The starting design is an 83-residue minibinder that lays its second strand alongside a strand of the target, a bacterial sugar 3,4-ketoisomerase QdtA cupin domain-containing protein. All structures and binding effects here are predictions, not experimental findings.

Target: MSVGKDKKTMYYNEVKEIELPKIKDLRGNLTFLEQNNHIPFPIKRVYWIYDVPGGENRGGHAFKNTSEFIIPLSGGFTVDIKRGEKKSFFQLTQTNKGLYVPAMTWRKIGSFISNSVCLVITDTEFKDNIYIRDFMEYIKIYNTL

Starting design: GEEKIRIAIFKYKVPLDPKELKDKKDKKDKEKERVWIIISHFNGKKVGDFDLLKTEEKKAKEDKDDKDVADLFKKAFGIKDEN

Here is the predicted structure of the unmutated complex.
């Protein structure tokens, strides 16, 4: 489906850091986002990961049908990305800079700083998620797209 | 003080604008749903009043843009405009 792509199609089908509005204040900073505006999908689920033991990773799967937006609420961590066999990684350390991860992207979250909290926003409810937890299966499906 | 993180989710429906209506044929799609997530860090004291957020949720049936929502949550978190 790469024939006839435009900028919007390529943007939504690409892993990308997105900077969110940030309001600075001496008592603390505030950031915000809206579905289908600051992120390119509707918000159907929000969850967070915290108290990750040193050296542990979270994830190691792809969603067949789910896009994600990943935000470091506190601390920081690394998101390891595979799109097919293409590898990349992103270090997330600022609450107003999140990572958009479209469907059919293999990702793993790790290298958590102590007391990190990772917020995940998705466009499907938990019951509607379709996980691919075997990398070889992911590659087979990805190559048919 | 101790750093704290507050997350608020604000969800409401508004009528579609005229351009969005012209592009749709489904009569039941006369509204769009807006959902915001607000994340605030603060240093141990409660910033703003959650009762204000509840009041503005009741008013949130009106269409709002980034500035309107930012102003709402600035009030709720005690943040003044920079003028």
């Amino acid at each position: 489906m790469s024939v006839g792509k435009d900028k919007k199609t390529m943007y939504y089908n690409e892993v990308k850091e997105i900077e969110l509005p940030k309001i600075k204040d001496l008592r603390g900073n505030l950031t915000f986002l809206e579905q289908n505006n600051h992120i390119p999908f509707p918000i159907k689920r929000v969850y967070w990961i915290y108290d990750v033991p040193g050296g542990e990773n979270r994830g190691g799967h792809a969603f067949k049908n789910t896009s994600e937006f990943i935000i470091p609420l506190s601390g920081g961590f690394t998101v390891d990305i595979k799109r097919g066999e293409k590898k990349s990684f992103f270090q997330l350390t600022q609450t107003n800079k999140g990572l958009y991860v479209p469907a059919m992207t293999w990702r793993k979250i790790g290298s958590f700083i102590s007391n990190s909290v990772c917020l995940v926003i998705t466009d499907t409810e938990f019951k509607d998620n379709i996980y691919i937890r075997d990398f070889m299966e992911y590659i087979k499906i990805y190559n048919t797209l | 003080g101790e750093e704290k993180i507050r997350i608020a989710i604000f969800k409401y429906k508004v009528p579609l604008d005229p351009k969005e209506l012209k592009d749709k044929k489904d009569k039941k799609d006369k509204e769009k749903e807006r959902v915001w997530i607000i994340i605030s860090h603060f240093n141990g004291k409660k910033v703003g009043d959650f009762d204000l957020l509840k009041t503005e949720e009741k008013k949130a049936k009106e269409d709002k843009d980034d500035k309107d929502v930012a102003d709402l949550f600035k009030k709720a978190f005690g943040i003044k405009d920079e003028n």

Binder residues Val35, Ile37, Ile39, His41 and Asn43 form backbone hydrogen bonds with target Gln35, Leu33, Thr31, Asn29 and Arg27, respectively. The binder's first strand rests on target Leu73, while its second helix covers target Leu30 and Phe32.

The first candidate, F42D, replaces a phenylalanine that grazes target Arg27 and Gly28. It behaves in the model much like the start and is not kept. The aspartate still brushes target Arg27, and although some contacts elsewhere lapse, the ring seems dispensable.

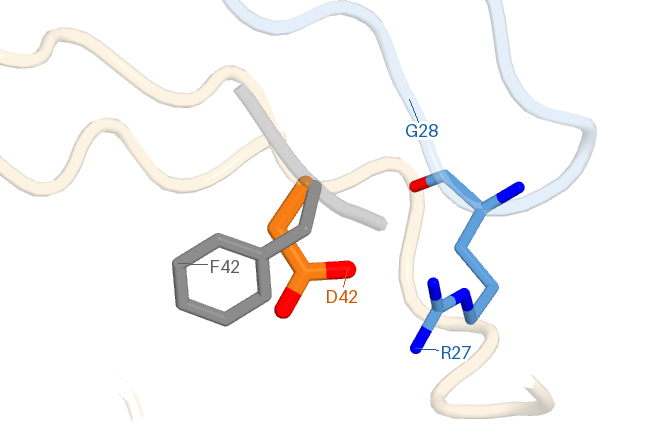
F42D near target Arg27 and Gly28, with the old side chain gray, the new one orange and target residues blue. In every panel, a dashed line is a polar contact in that particular model; the description keeps to bonds found in a majority of the models.

I37Q changes an isoleucine nestled against target Leu33, Ile43 and Ile121. Against the start, it likely loses heavily on binding. No reliable pose emerges, probably because a polar amide is costly to bury among these hydrophobic side chains.

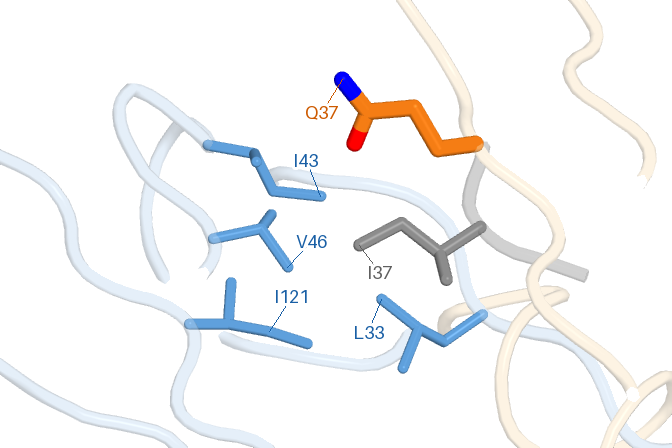
I37Q overlaid on the earlier pose, with target Leu33, Ile43, Val46 and Ile121.

E82G removes a loop side chain that skims target Lys24. When it is introduced, predicted binding is essentially unchanged, and the start stays. The glycine makes no lasting contact, suggesting that this position contributes little.

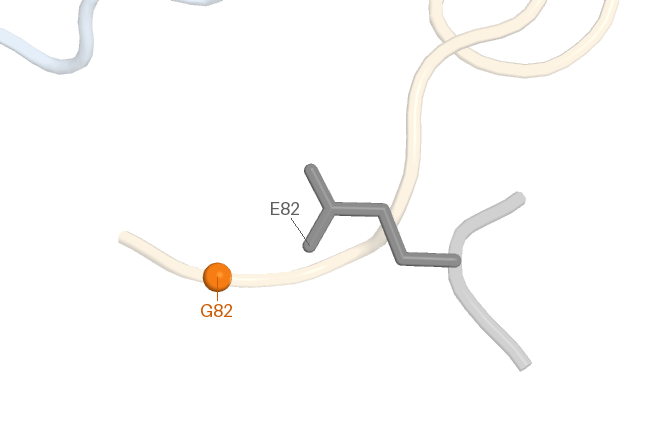
E82G, with no target residue near enough to draw.

K74F swaps a helix lysine lying against target Ile23. It does almost nothing to modelled binding and is set aside. The ring settles on target Leu30, perhaps trading one modest contact for another.

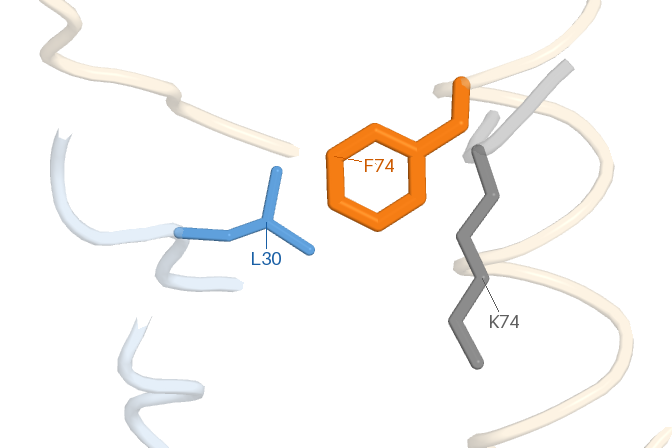
K74F beside target Leu30.

I5Y/V35F/W36R/G78Y alters side chains touching target Leu73, Ile43 and Phe32, respectively, and a glycine whose backbone bonds to target Arg27. With these mutations, the binder is expected to bind less tightly. Its placement is uncertain. Replacing the broad tryptophan ring with a charged chain could be responsible, but no mutation is isolated.

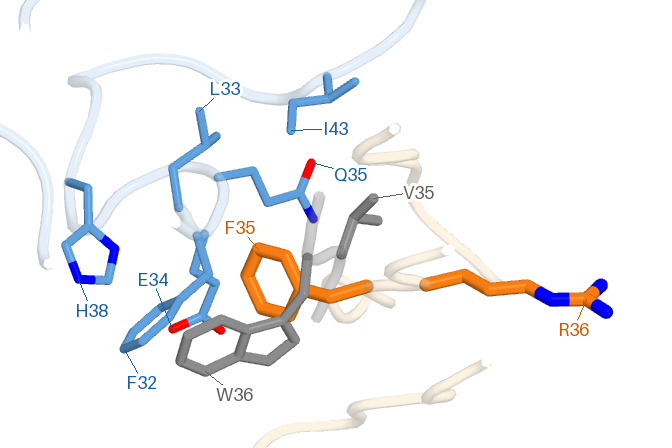
V35F/W36R overlaid on the earlier pose, with target Phe32, Glu34, Gln35 and Ile43.

R34I replaces an arginine that forms a salt bridge with target Glu34. Per the model, it probably impairs recognition. There is no dependable pose, but isoleucine cannot pair with a carboxylate, so the lost charge is a plausible cause.

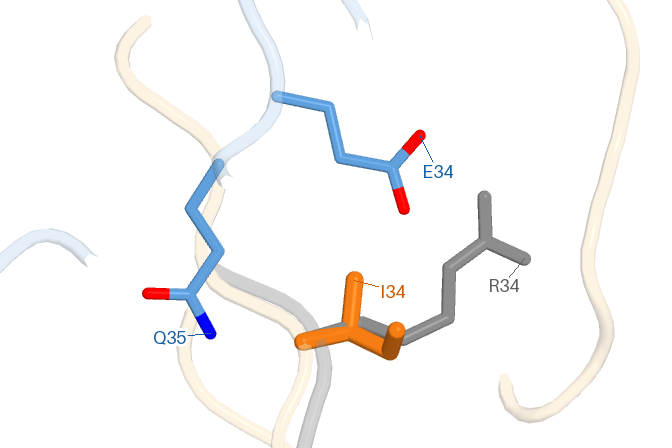
R34I with target Glu34 and Gln35.

D66L changes a helix aspartate that lies against target Phe32 and hydrogen-bonds to target His38. It behaves as an improved binder in the prediction and becomes the best design so far. The leucine only grazes target Ile23, while binder Asn43, Lys45 and Leu52 gain contacts with target Leu26, Arg27 and Asp25, respectively. The benefit may come from those adjustments, or from removing a charge beside an aromatic ring.

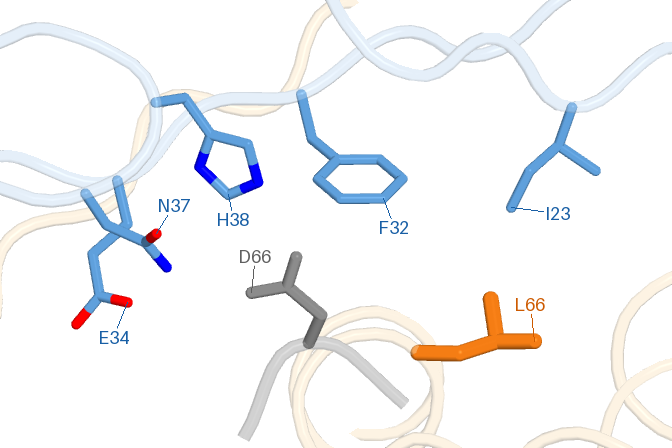
D66L with target Ile23, Phe32 and His38.

W36R/I37F/I39H/H41Y, made on the D66L design, rewrites strand residues that touch target Phe32, Leu33, Leu73 and Thr95. Against the best design so far, it likely loses on binding by a wide margin. The model cannot place it reliably. Added polarity and bulk may both disturb the close fit along the paired strands.

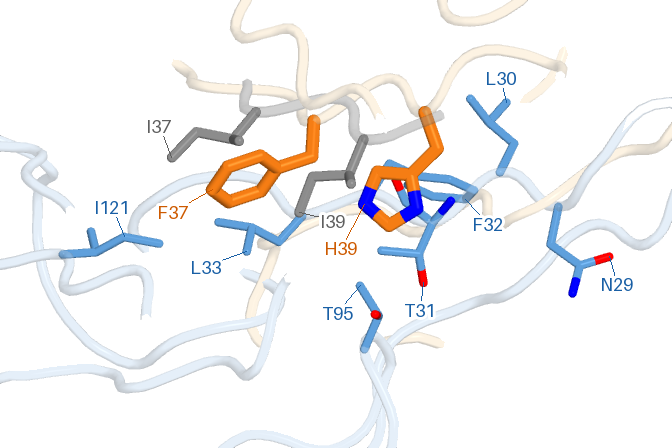
I37F/I39H overlaid on the earlier pose, with target Thr31, Leu33, Thr95 and Ile121.

I5L/I38V/S40E/A60K changes binder Ile5, on target Leu73 and Ser74, and binder Ile38, on target Leu30. The serine only brushes target Asn29 and Leu30, and the alanine has no steady contact. When these mutations are introduced, predicted binding is greatly weakened. No convincing pose results, and reduced packing or a new charge near target Leu30 might explain the loss.

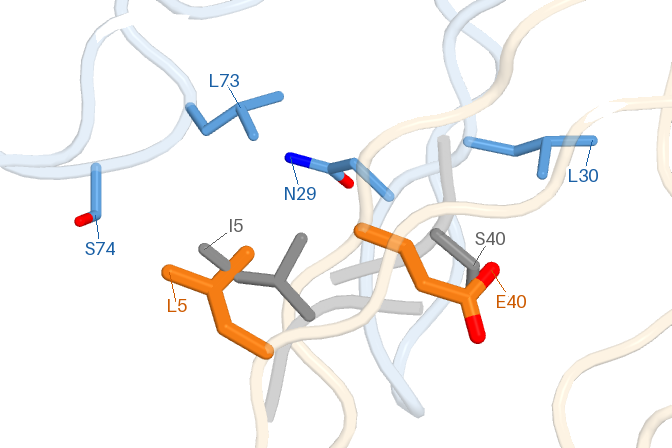
I5L/S40E overlaid on the earlier pose, with target Asn29, Leu30, Leu73 and Ser74.

I5F/I9F/H41K/D49P replaces isoleucines on target Leu73 and Val46, a histidine hydrogen-bonded to target Thr95 and the Leu73 backbone, and an aspartate whose backbone bonds to target Arg27. Its computed effect is to reduce binding. The phenylalanines and lysine keep their predecessors' main contacts, but the proline loses the backbone bond, and binder Phe73 leaves target Leu30. Proline lacks an amide hydrogen and restricts the loop, making it a suspect, though an unproven one.

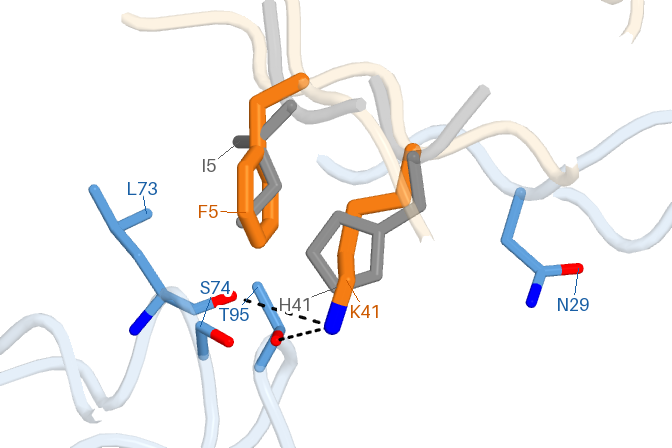
I5F/H41K with target Asn29, Leu73, Ser74 and Thr95.

I38L/V47P/E56L changes the isoleucine on target Leu30, a loop valine without steady contact, and a glutamate that skims target Ile23. With these mutations, the binder is expected to bind more tightly, and all three are carried forward. Binder Leu38 reaches both Leu30 and Phe32 of the target, binder Leu56 and Lys59 rest on target Ile23, and the proline stays off the interface. Fuller hydrophobic coverage is a likely reason, though the credit cannot be divided.

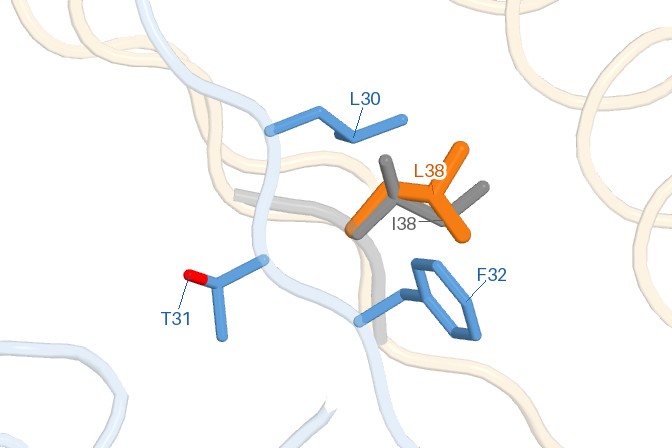
I38L with target Leu30, Thr31 and Phe32.

W36Y replaces the tryptophan spanning target Phe32, Leu33, Glu34 and His38. Per the model, it probably impairs recognition severely. Tyrosine keeps target Phe32 and Glu34 but misses the other two, which suggests that a smaller, more polar aromatic ring cannot stand in for the indole.

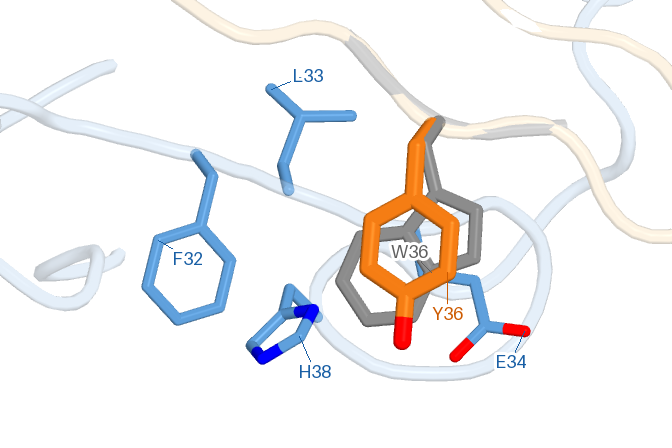
W36Y with target Phe32, Leu33, Glu34 and His38.

V35R/S40L/H41Q/V69F alters the valine on target Gln35 and Ile43, the serine near target Leu30, the histidine on target Thr95, and a helix valine on target Phe32. It behaves in the model as a badly compromised binder. Without a trustworthy pose the cause is unclear, although charge beside target Ile43 or crowding at target Phe32 could contribute.

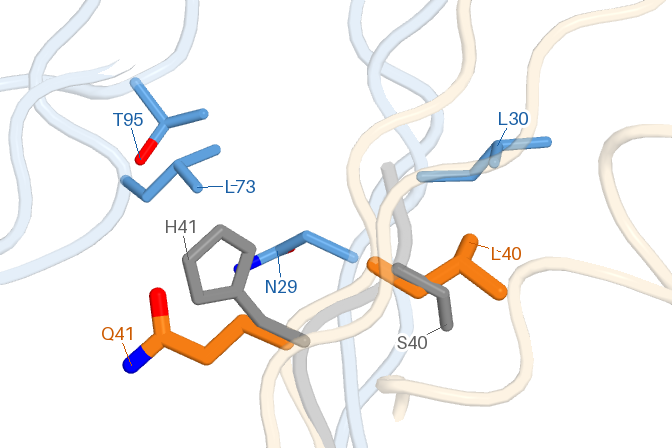
S40L/H41Q overlaid on the earlier pose, with target Asn29, Leu30, Leu73 and Thr95.

W36H/I37L/L52E changes the tryptophan and isoleucine that both touch target Leu33, plus a leucine on target Ile23 and Asp25. Against the best design so far, it likely binds far less well. The binder shifts to a different pose, with its Leu37 on target Leu119 and neither other new residue in steady contact. Lost strand packing and repulsion from target Asp25 may disfavor the original arrangement.

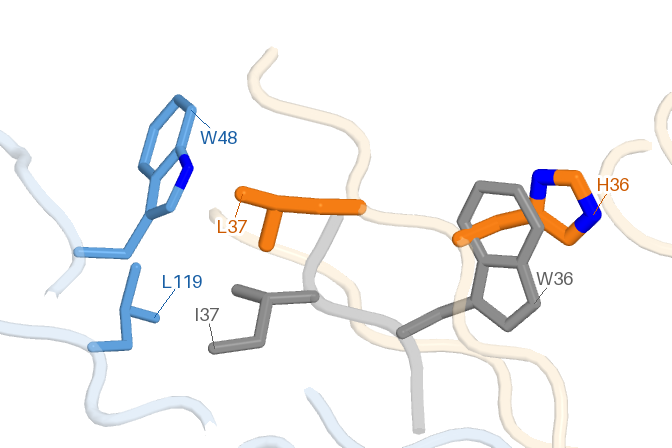
W36H/I37L with target Trp48 and Leu119, the old binder overlaid on the candidate's pose.

I5V/L21K/L38V/F42N replaces an isoleucine on target Ser74, a leucine without steady contact, the leucine bridging target Leu30 and Phe32, and the phenylalanine grazing target Arg27. When these mutations are introduced, predicted binding falls sharply. No clear pose is found. Both candidates with valine at binder position 38 fare badly, hinting that it is too short, but each carries other mutations.

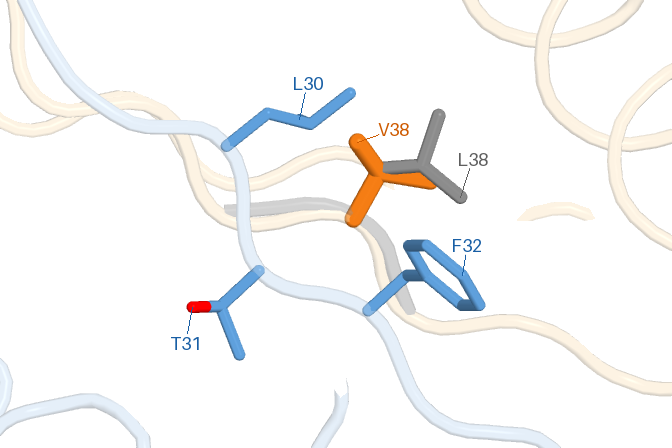
L38V with target Leu30, Thr31 and Phe32.

V35I/S40K/H41N/L56K changes residues beside target Ile43, Leu30, Thr95 and Ile23, respectively. Its modelled effect is a large reduction in binding. The binder docks differently, with its Ile35 on target Leu73 and the other new residues making no lasting contact. Losing the histidine's hydrogen bonds and the leucine's packing may be part of the cause.

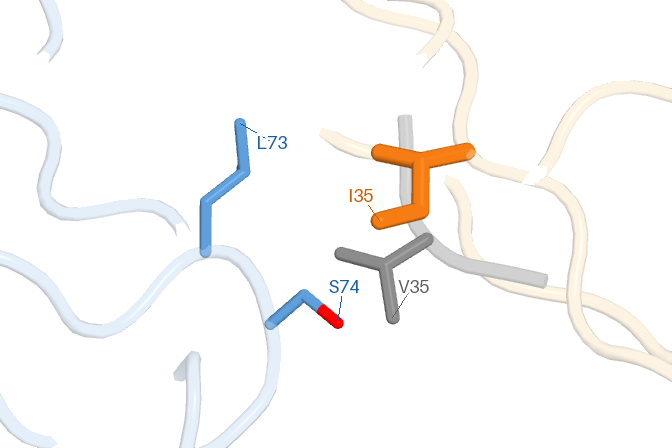
V35I with target Leu73 and Ser74, the old binder overlaid on the candidate's pose.

V35M/S40V/L52I/D65E replaces the valine on target Gln35 and Ile43, the serine brushing target Asn29 and Leu30, the leucine on target Ile23 and Asp25, and an aspartate with no steady contact. With these mutations, the binder is expected to bind more tightly, and they are kept. Binder Met35 and Val40 retain the old contacts, while binder Ile52 now meets target Asp25, Asn29 and Leu30. Binder Glu65, one methylene longer than aspartate, lies against target Phe32 and hydrogen-bonds to target Asn37 and His38, although binder Trp36 loses touch with that histidine. The added reach is a plausible explanation, but it is not tested alone.

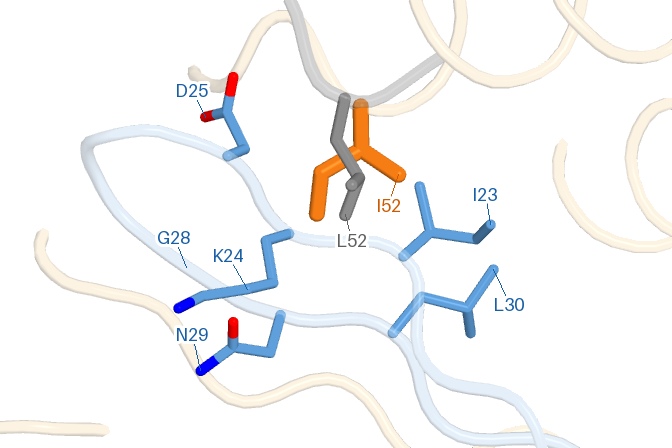
L52I with target Ile23, Asp25, Asn29 and Leu30.

This candidate is the best overall and is predicted to bind far better than the start, with a confidently modelled interface. It combines D66L, I38L/V47P/E56L and V35M/S40V/L52I/D65E.

Final design: GEEKIRIAIFKYKVPLDPKELKDKKDKKDKEKERMWILIVHFNGKKPGDFDILKTLEKKAKEDKELKDVADLFKKAFGIKDEN

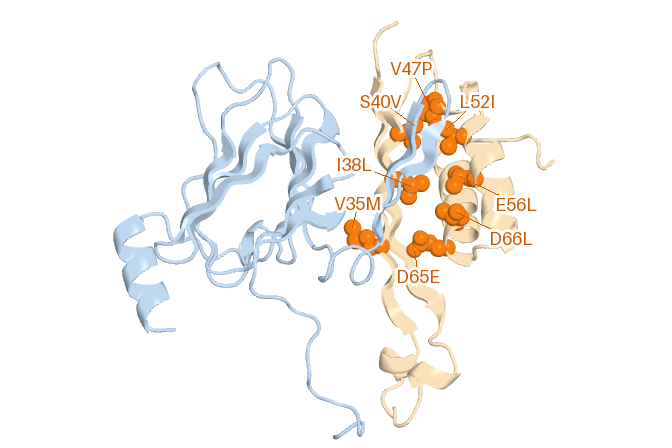
The final complex, with the target pale blue, the binder pale orange and side chains that differ from the start as orange spheres.

The predictions favor a binder strand paired with the target from Arg27 to Gln35. Single mutations give the clearest guidance for that strand: a positive Arg34 facing target Glu34, a broad Trp36 over target Phe32 and Leu33, and a hydrophobic Ile37 against target Ile43 and Ile121. Binder Ile39 and His41 cover target Leu73 and Thr95, though neither is varied alone.

Around the strand, the predictions favor aliphatic side chains at binder positions 38, 52 and 66, covering target Leu30 and Phe32, and a glutamate at position 65 that reaches target Asn37 and His38. Apart from position 66, these preferences rest on combined mutations. Binder positions 42, 74 and 82 tolerate the substitutions tried. The changes to avoid are removing the salt bridge, shrinking the tryptophan, putting a polar side chain at position 37 and, less certainly, shortening position 38 or placing proline at position 49.